# Nineteen substitution questions on a nanobody against eL31

The target is the large ribosomal subunit protein eL31 from a Thermoproteota archaeon.

Target sequence: MSVVAKIVREFVFRIGTTVRVKYPRKKRAARTAKLIKERVKRHMKLDEAVKVIMHPELNALIWSRGAENPPRTIKVRAEYDEEEGLVKILPAH

Starting nanobody, numbered straight along the chain shown: QVQLVESGGGLVQAGDSLRLSCAASGLTSSIVVMGWFRQAPGREREFVASIVWSSGRTYGTDSVKGRFAISRDNAKNTMYLQMNSLKPEDTAVYYCAAAAYYSGDDIEDYWGQGTQVTVSS

A model of the two together, with the target as the first chain:
Amino acid sequence: MSVVAKIVREFVFRIGTTVRVKYPRKKRAARTAKLIKERVKRHMKLDEAVKVIMHPELNALIWSRGAENPPRTIKVRAEYDEEEGLVKILPAH
Amino acid sequence: QVQLVESGGGLVQAGDSLRLSCAASGLTSSIVVMGWFRQAPGREREFVASIVWSSGRTYGTDSVKGRFAISRDNAKNTMYLQMNSLKPEDTAVYYCAAAAYYSGDDIEDYWGQGTQVTVSS
């Protein structure tokens, strides 16, 4: 039984303007995904070596309206497994 | 790595129905989302509807809700767009698109050639 292996945090990222101002239209979805990974690692103070896994349903949400129109606000749940050295990021309500 | 072929477009009158099909081939196991976009003359291409390939969850633009329905047949790797109560403003080239893994965790868009839908009044 895993006792303290997982740390769970929820985040709301309001990054629509940043993505649309700084990056080419065709790269908006990819940059949204990248920013989410970076911000989760930063906010949870995770070591650089921690692997980040984007749940398929989160990727589906980000690309749901095409690469040029990712959601402007995204709520995620991050599940950090210290023993496995990975963080899984999922969509949240 | 994924090829998409649209079919089912044509010339119809306002109020008619059409069903578009998009057949996917190649590395279809890598598909995350498939969807329809349309481009009318002189306008930017716009999102119409999409379907999450694994779950069947759908998204759609407000202007077509209640009139268009997206669906899939996973066995045939084919997506459909049922277009009912067509209006002249639905006139456009309709494109099939897929978001799919192309390298590791990277996702890219793949596009079909487009099929013309013309709705006369």

Every structure and every outcome here is computed; no laboratory measurement of binding enters into any of it.

## Round 1: serine in place of Val32, asparagine in place of Val52, glutamate in place of Arg57

Will the target be bound less tightly after these three substitutions?

Prediction: Yes, far less tightly. In the incumbent, Val32 in the first binding loop packs on the target's Asn59 and Ala60, Val52 in the second loop packs on Ala60, and Arg57 forms a salt bridge with the target's Glu57. For the variant, the model cannot settle on a placement. Setting glutamate against Glu57 probably contributes, since like charges repel, but the three changes come together and none can be singled out. The incumbent stays.

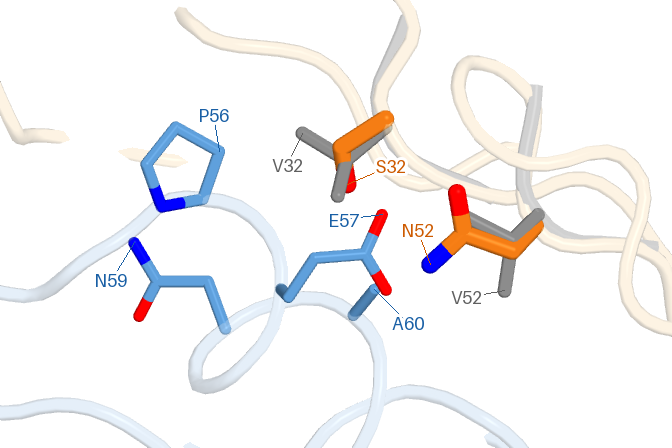
Serine in place of Val32 and asparagine in place of Val52, laid onto the earlier design's pose, near the target's Pro56, Glu57, Asn59 and Ala60; old side chains are gray, new ones orange and target residues blue. The close-ups each come from a single predicted structure, whose polar contacts are dashed; the discussion ignores those that don't recur across predictions.

## Round 2: aspartate in place of Val32

Claim: the variant with aspartate in place of Val32 is a better binder than the incumbent. Agree or disagree?

Prediction: Disagree; it binds far worse. Val32 packs on the target's Asn59 and Ala60, and with aspartate there the model offers no placement to trust. A likely reason is that a charged side chain replaces a nonpolar one beside Ala60. The incumbent stays.

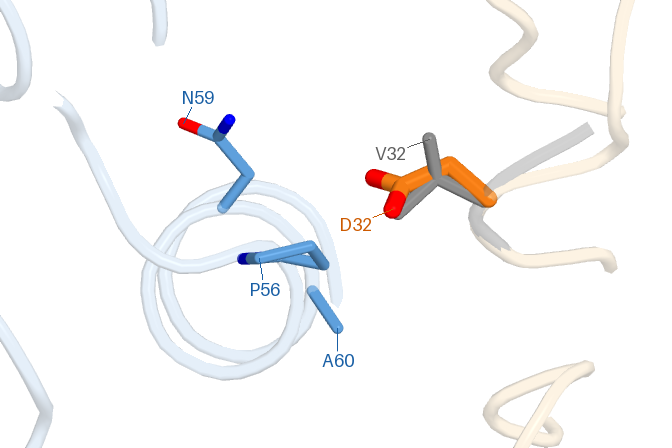
Aspartate in place of Val32, laid onto the earlier design's pose, near the target's Pro56, Asn59 and Ala60.

## Round 3: phenylalanine in place of Val52, tyrosine in place of Arg57

Would you keep this double variant or drop it?

Prediction: Drop it; binding suffers badly. Val52 packs on the target's Ala60 and Arg57 pairs with Glu57, both from the second loop. The variant's position on the target is left unresolved. Tyrosine lacks arginine's positive charge, so the loss of the salt bridge may matter, though the bulkier phenylalanine arrives at the same time. The incumbent stays.

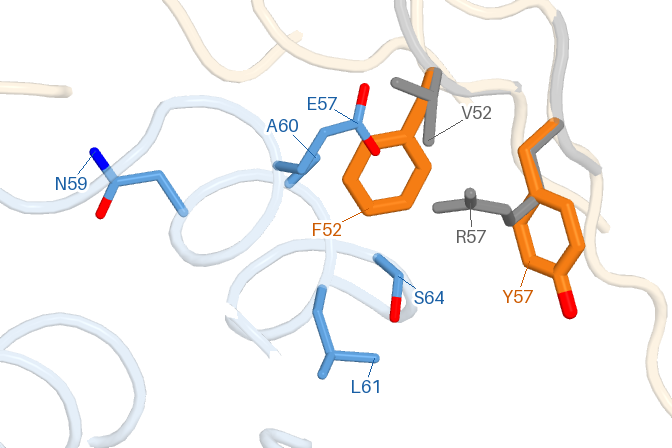
Phenylalanine in place of Val52 and tyrosine in place of Arg57, laid onto the earlier design's pose, near the target's Glu57, Asn59, Ala60, Leu61 and Ser64.

## Round 4: tyrosine in place of Val33, glycine in place of Ser50, valine in place of Ile107

In terms of binding, is this triple variant an improvement or a regression over the incumbent?

Prediction: A regression, and a large one. Val33 in the first loop packs on the target's Ala60. Ser50 in the second hydrogen-bonds to the backbone of the target's Ser64. Ile107 in the third packs on Asn59 and Trp63. No reliable pose comes out for the variant. Glycine has no side chain with which to make Ser50's hydrogen bond, which may be part of the trouble, but the three effects cannot be separated. The incumbent stays.

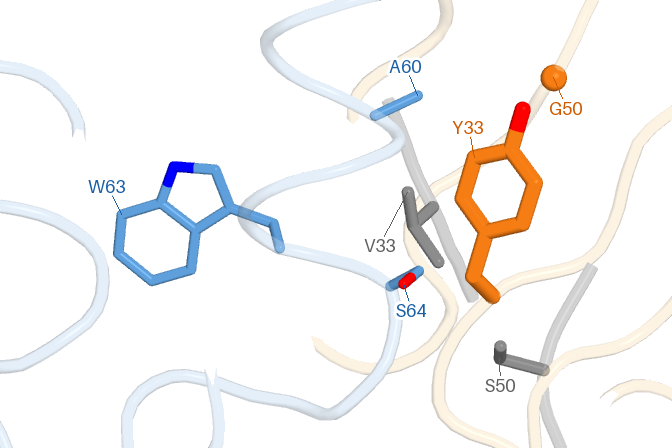
Tyrosine in place of Val33 and glycine in place of Ser50, near the target's Ala60, Trp63 and Ser64.

## Round 5: lysine in place of Ser54, leucine in place of Asp109

Give a verdict on this pair of substitutions: tighter, looser, or same binding?

Prediction: Tighter. The contacts change little. Ser54 in the second loop only grazes the target's Glu57, and Lys54 makes no lasting contact. Asp109 in the third loop brushes Ala67, while Leu109 lightly touches Trp63, Gly66 and Ala67. Removing a negative charge beside these mostly nonpolar neighbors may help, but the two substitutions are not tested apart. This variant becomes the incumbent, carrying Lys54 and Leu109.

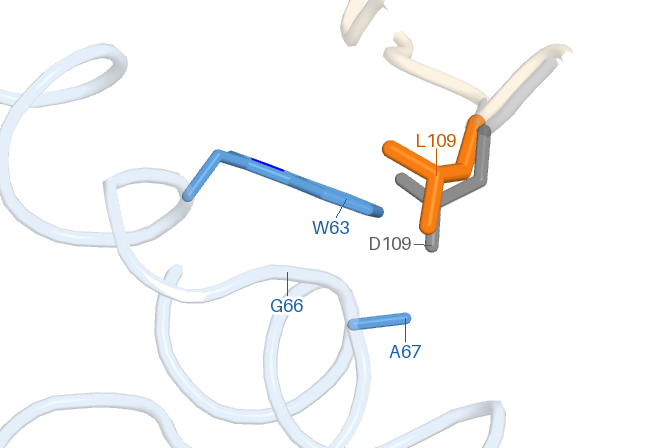
Leucine in place of Asp109, near the target's Trp63, Gly66 and Ala67.

## Round 6: phenylalanine in place of Ile107

Will the target be bound less tightly after phenylalanine takes the place of Ile107?

Prediction: Yes, far less tightly. Ile107, in the third loop, packs on the target's Asn59 and Trp63. With phenylalanine, the model loses confidence in where the binder sits. The larger aromatic ring may not fit the space that isoleucine fills in this arrangement. The incumbent stays.

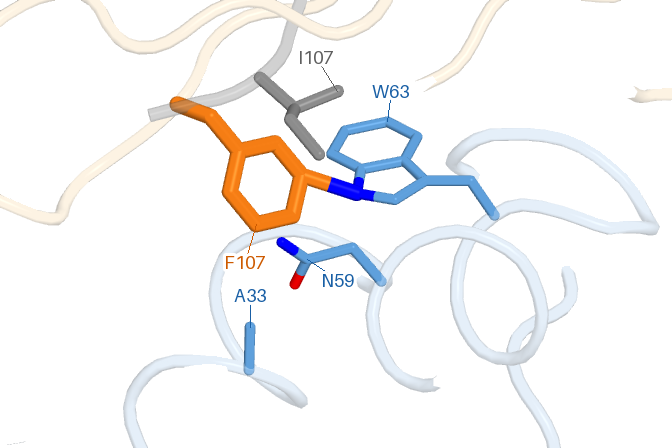
Phenylalanine in place of Ile107, near the target's Ala33, Asn59 and Trp63.

## Round 7: leucine in place of Val33, glycine in place of Arg57

Claim: this double variant is a better binder than the incumbent. Agree or disagree?

Prediction: Disagree; it binds far worse. Val33 packs on the target's Ala60, and Arg57 holds its salt bridge with Glu57. The variant yields no dependable pose. Glycine cannot replace that salt bridge, a plausible cause, though leucine's extra bulk at position 33 could also contribute. The incumbent stays.

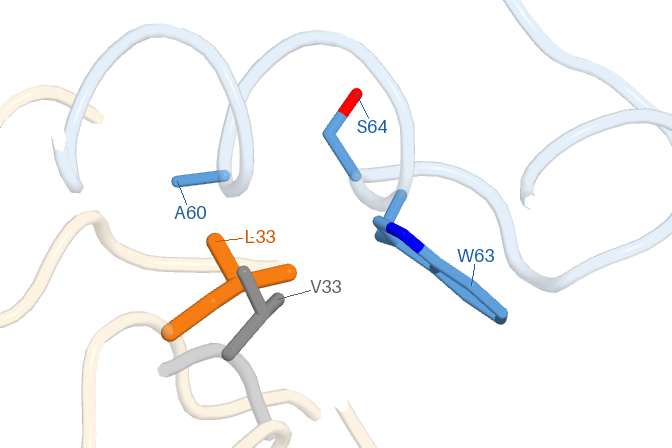
Leucine in place of Val33, near the target's Ala60, Trp63 and Ser64.

## Round 8: serine in place of Leu109

Would you keep the variant with serine in place of Leu109 or drop it?

Prediction: Keep it; binding improves. Leu109 makes only light contact with the target's Trp63, Gly66 and Ala67. Ser109 still touches Trp63 and Ala67 lightly and gives up Gly66. The contacts alone do not account for the gain; perhaps a smaller side chain simply sits more easily here. This variant becomes the incumbent, with Lys54 and Ser109.

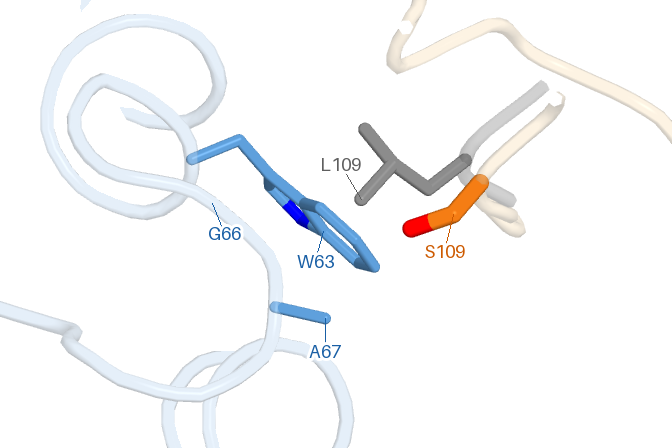
Serine in place of Leu109, near the target's Trp63, Gly66 and Ala67.

## Round 9: aspartate in place of Val32, phenylalanine in place of Ile107

In terms of binding, is this double variant an improvement or a regression over the incumbent?

Prediction: A regression, again a large one. Val32 packs on the target's Asn59 and Ala60, and Ile107 on Asn59 and Trp63. Once both are replaced, the predicted placement is too uncertain to read. One change brings charge and the other bulk, and the existing arrangement may accommodate neither. The incumbent stays.

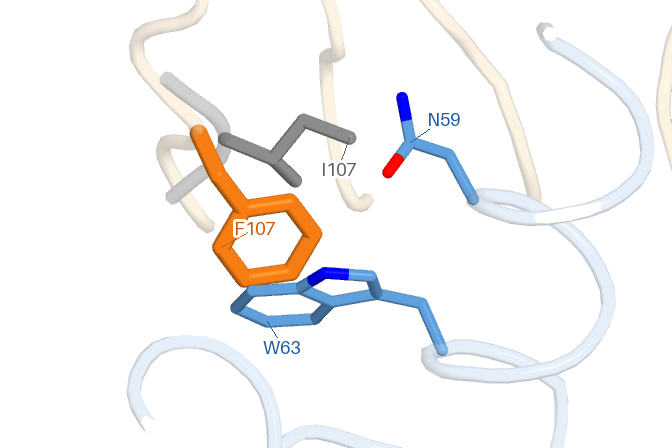
Phenylalanine in place of Ile107, laid onto the earlier design's pose, near the target's Asn59 and Trp63.

## Round 10: leucine in place of Tyr101, phenylalanine in place of Ile107

Give a verdict on this pair: tighter, looser, or same binding?

Prediction: Looser, by a wide margin. This time there are contacts to read. Tyr101 in the third loop hydrogen-bonds to the target's Asn59; Leu101 only packs on it. Phe107 keeps Asn59, gains Ala29 and Ala30, and gives up Trp63. The binder's framework residues Phe37 and Phe47 gain packing, while Val32 loses Ala60. Leucine's inability to make tyrosine's side-chain hydrogen bond may weigh here, but the paired changes leave that open. The incumbent stays.

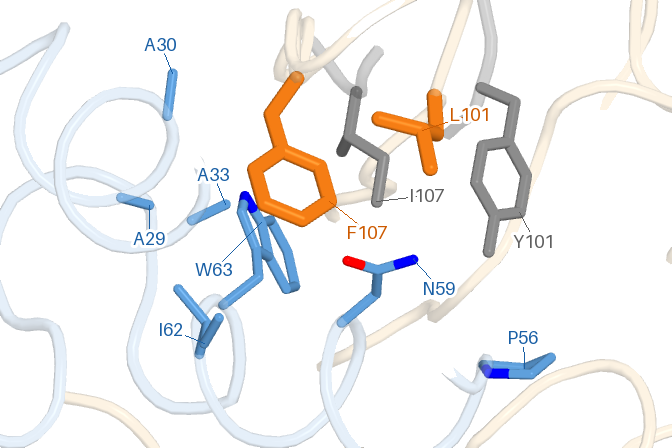
Phenylalanine in place of Ile107 and leucine in place of Tyr101, near the target's Ala29, Ala30, Ala33, Pro56, Asn59, Ile62 and Trp63.

## Round 11: threonine in place of Ser50

Will the target be bound less tightly after threonine takes the place of Ser50?

Prediction: Yes, far less tightly. Yet Thr50 keeps serine's hydrogen bond to the backbone of the target's Ser64 and even adds packing on that residue. The contacts do not explain the drop. Threonine's additional methyl group may crowd the site. The incumbent stays.

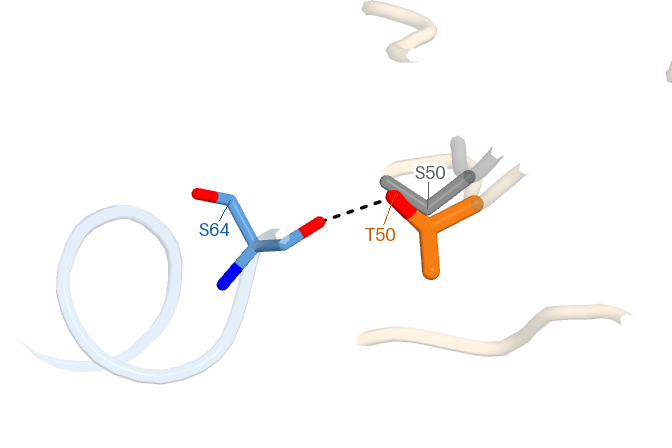
Threonine in place of Ser50, near the target's Ser64.

## Round 12: leucine in place of Ala99, serine in place of Ile107

Claim: this double variant is a better binder than the incumbent. Agree or disagree?

Prediction: Disagree; it binds far worse. Ala99 and Ile107, both in the third loop, pack on the target's Trp63, and Ile107 also reaches Asn59. The variant has no pose worth trusting. Serine is smaller and more polar than isoleucine, so it probably packs less well against tryptophan, but leucine at 99 may share the blame. The incumbent stays.

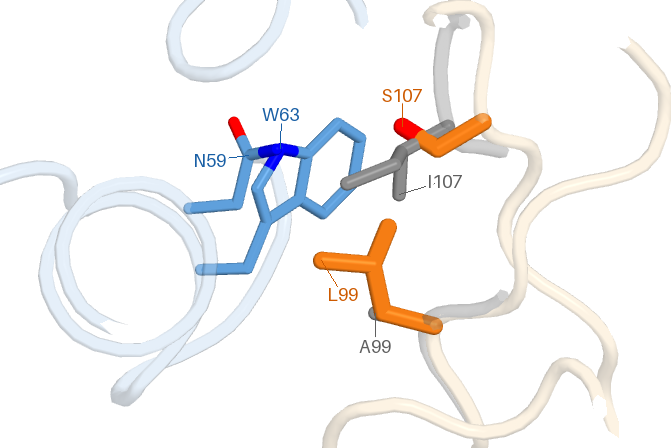
Leucine in place of Ala99 and serine in place of Ile107, laid onto the earlier design's pose, near the target's Asn59 and Trp63.

## Round 13: aspartate in place of Val32, alanine in place of Val52, phenylalanine in place of Ile107

Would you keep this triple variant or drop it?

Prediction: Keep it; binding improves. The binder shifts on the target. Asp32 hydrogen-bonds to the target's Asn59 and packs on it, Ala52 merely grazes Glu57 and Ala60, and Phe107 packs on Ala29, Ala30, Asn59, Ile62 and Trp63. Phe37 gains packing too, though Tyr101 loses its hydrogen bond to Asn59. Round 9 has the same aspartate and phenylalanine without the alanine, so the alanine separates the two results; its smaller side chain may allow the shift. This variant becomes the incumbent.

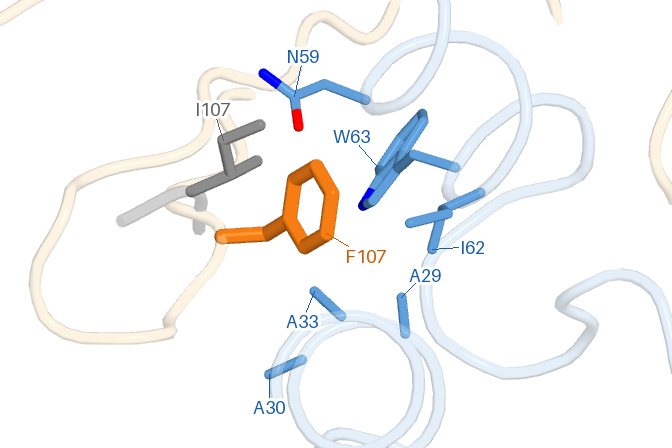
Phenylalanine in place of Ile107, near the target's Ala29, Ala30, Ala33, Asn59, Ile62 and Trp63.

## Round 14: asparagine in place of Ser55

In terms of binding, is the variant with asparagine in place of Ser55 an improvement or a regression over the incumbent?

Prediction: A regression, and a large one. Ser55, in the second loop, hydrogen-bonds to the target's Glu57. With asparagine, no clear pose emerges. Asparagine is also polar, so its greater size is the likelier difficulty. The incumbent stays.

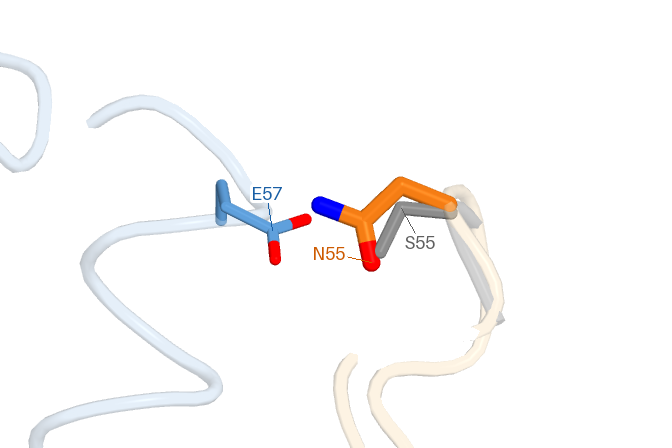
Asparagine in place of Ser55, laid onto the earlier design's pose, near the target's Glu57.

## Round 15: alanine in place of Asp32, serine in place of Arg57

Give a verdict on this pair: tighter, looser, or same binding?

Prediction: Looser, by a wide margin. Asp32 now hydrogen-bonds to the target's Asn59, while Arg57 only skims Glu57 in the shifted pose. The variant cannot be placed with confidence. Alanine cannot make aspartate's side-chain hydrogen bond, which may be the larger loss, though the pair is not split. The incumbent stays.

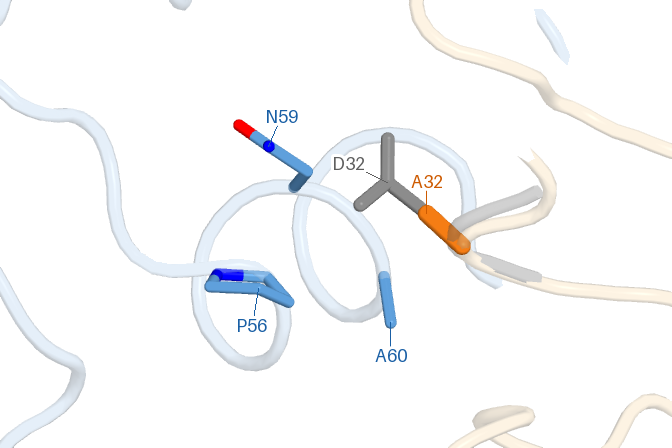
Alanine in place of Asp32, laid onto the earlier design's pose, near the target's Pro56, Asn59 and Ala60.

## Round 16: tyrosine in place of Asp105

Will the target be bound less tightly after tyrosine takes the place of Asp105?

Prediction: No, about equally tightly. Asp105 in the third loop packs on the target's Lys34 and forms a salt bridge with Lys37. Tyr105 holds no steady contact, and Ser109 loses its packing on Trp63. The contacts do not show why these losses cost so little; perhaps the salt bridge adds little to begin with. With no gain, the incumbent stays.

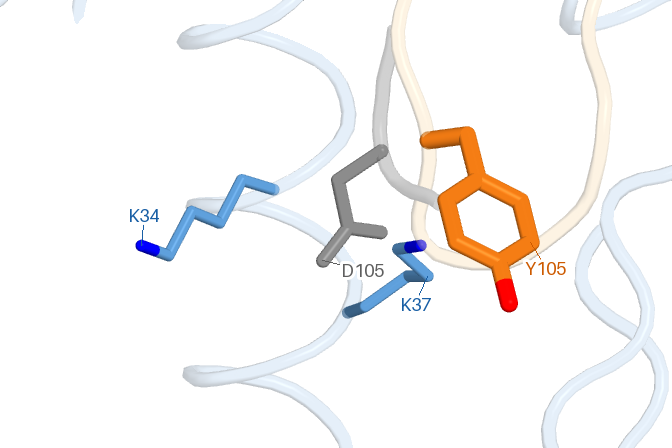
Tyrosine in place of Asp105, near the target's Lys34 and Lys37.

## Round 17: tryptophan in place of Phe107

Claim: the variant with tryptophan in place of Phe107 is a better binder than the incumbent. Agree or disagree?

Prediction: Disagree; it binds far worse. Trp107 still packs on the target's Ala30, Asn59 and Trp63 but loses Ala29 and Ile62. Elsewhere, Phe37 loses Arg65 and Asp106 loses its salt bridge with Lys27. Tryptophan is aromatic too, so its extra size probably disturbs the fit. The incumbent stays.

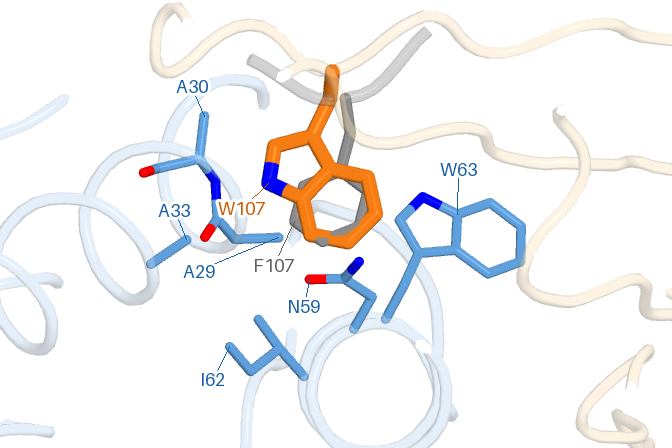
Tryptophan in place of Phe107, near the target's Ala29, Ala30, Ala33, Asn59, Ile62 and Trp63.

## Round 18: phenylalanine in place of Val33, leucine in place of Ala99

Would you keep this double variant or drop it?

Prediction: Drop it; binding suffers badly. Val33 packs on the target's Ala60 and Trp63, and Ala99 on Trp63. The variant gives no firm pose. Both new side chains are larger, so crowding near Trp63 is a fair guess, with no way to divide the blame. The incumbent stays.

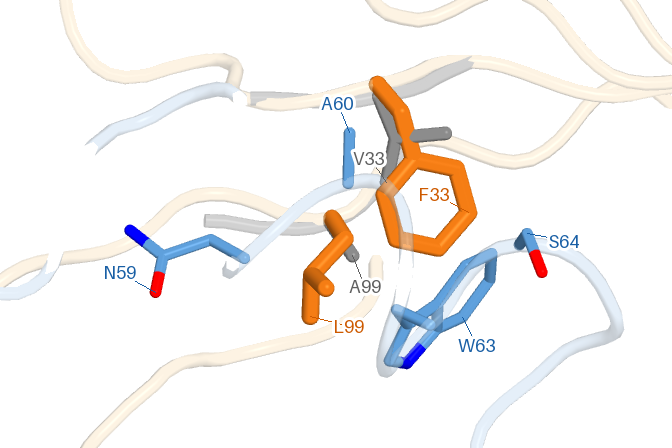
Phenylalanine in place of Val33 and leucine in place of Ala99, laid onto the earlier design's pose, near the target's Asn59, Ala60, Trp63 and Ser64.

## Round 19: arginine in place of Ser50, tryptophan in place of Tyr101, glutamate in place of Asp106

In terms of binding, is this triple variant an improvement or a regression over the incumbent?

Prediction: A regression, and a large one. Ser50 hydrogen-bonds to the backbone of the target's Ser64, Tyr101 packs on Ala33, Met54 and Asn59, and Asp106 forms a salt bridge with Lys27. The model cannot place the variant reliably. Arginine is much larger than serine and may not fit, but the three changes stay entangled. The incumbent stays.

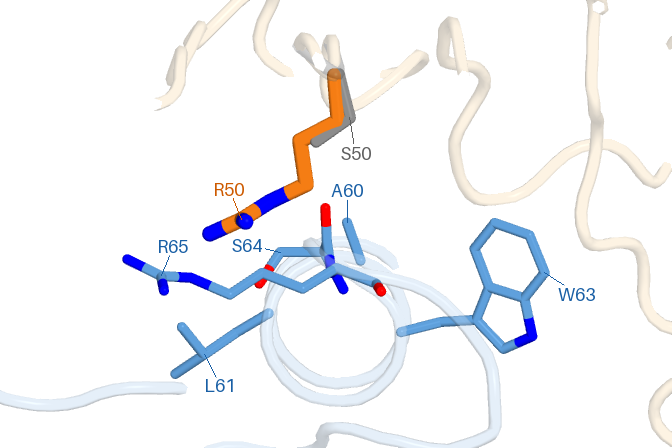
Arginine in place of Ser50, laid onto the earlier design's pose, near the target's Ala60, Leu61, Trp63, Ser64 and Arg65.

## The design that remains

The overall best is the round 13 variant, predicted to bind far better than the starting nanobody. It carries Asp32, Ala52, Lys54, Phe107 and Ser109.

Final nanobody: QVQLVESGGGLVQAGDSLRLSCAASGLTSSIDVMGWFRQAPGREREFVASIAWKSGRTYGTDSVKGRFAISRDNAKNTMYLQMNSLKPEDTAVYYCAAAAYYSGDDFESYWGQGTQVTVSS

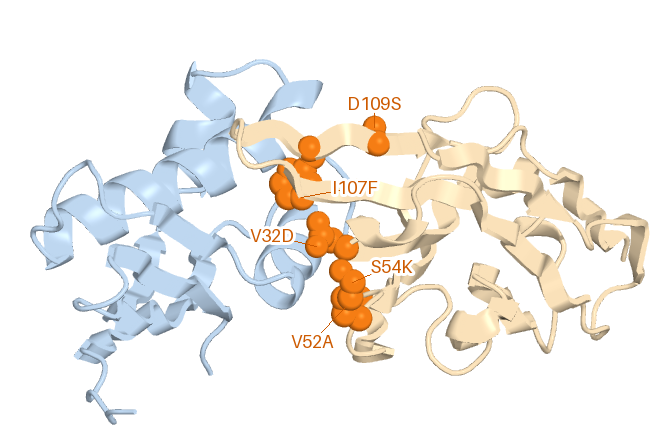
The whole final complex, with the target in pale blue, the binder in pale orange and the side chains that differ from the start as orange spheres.

## What this target wants from a binder

The predictions favor a nonpolar center around the target's Trp63, ringed by a few polar contacts. Phe107 is the broadest contact, reaching Ala29, Ala30, Asn59, Ile62 and Trp63. It works only alongside Asp32 and Ala52: alone, or with Asp32 but not Ala52, it fares far worse. Tryptophan is too much even in the shifted pose.

Around it, compact side chains are favored. Val33 and Ala99 sit against Trp63, and every larger replacement tried there does badly, though always in company. Phe37 and Phe47 of the framework add packing and are never varied.

Small polar residues suit the second loop. Ser50 reaches the backbone of Ser64, and even threonine is predicted to be far worse. Ser55 reaches Glu57, and asparagine does not substitute. Every replacement of Arg57 also does badly, but only in combinations, so its own worth stays uncertain.

At position 109, serine is favored over leucine; leucine's advantage over aspartate comes bundled with Lys54. Position 105 looks tolerant, since losing its salt bridge changes little.

What to avoid: extra bulk at positions 33, 50 and 99, and judging Asp32 or Phe107 apart from the companions that let them fit.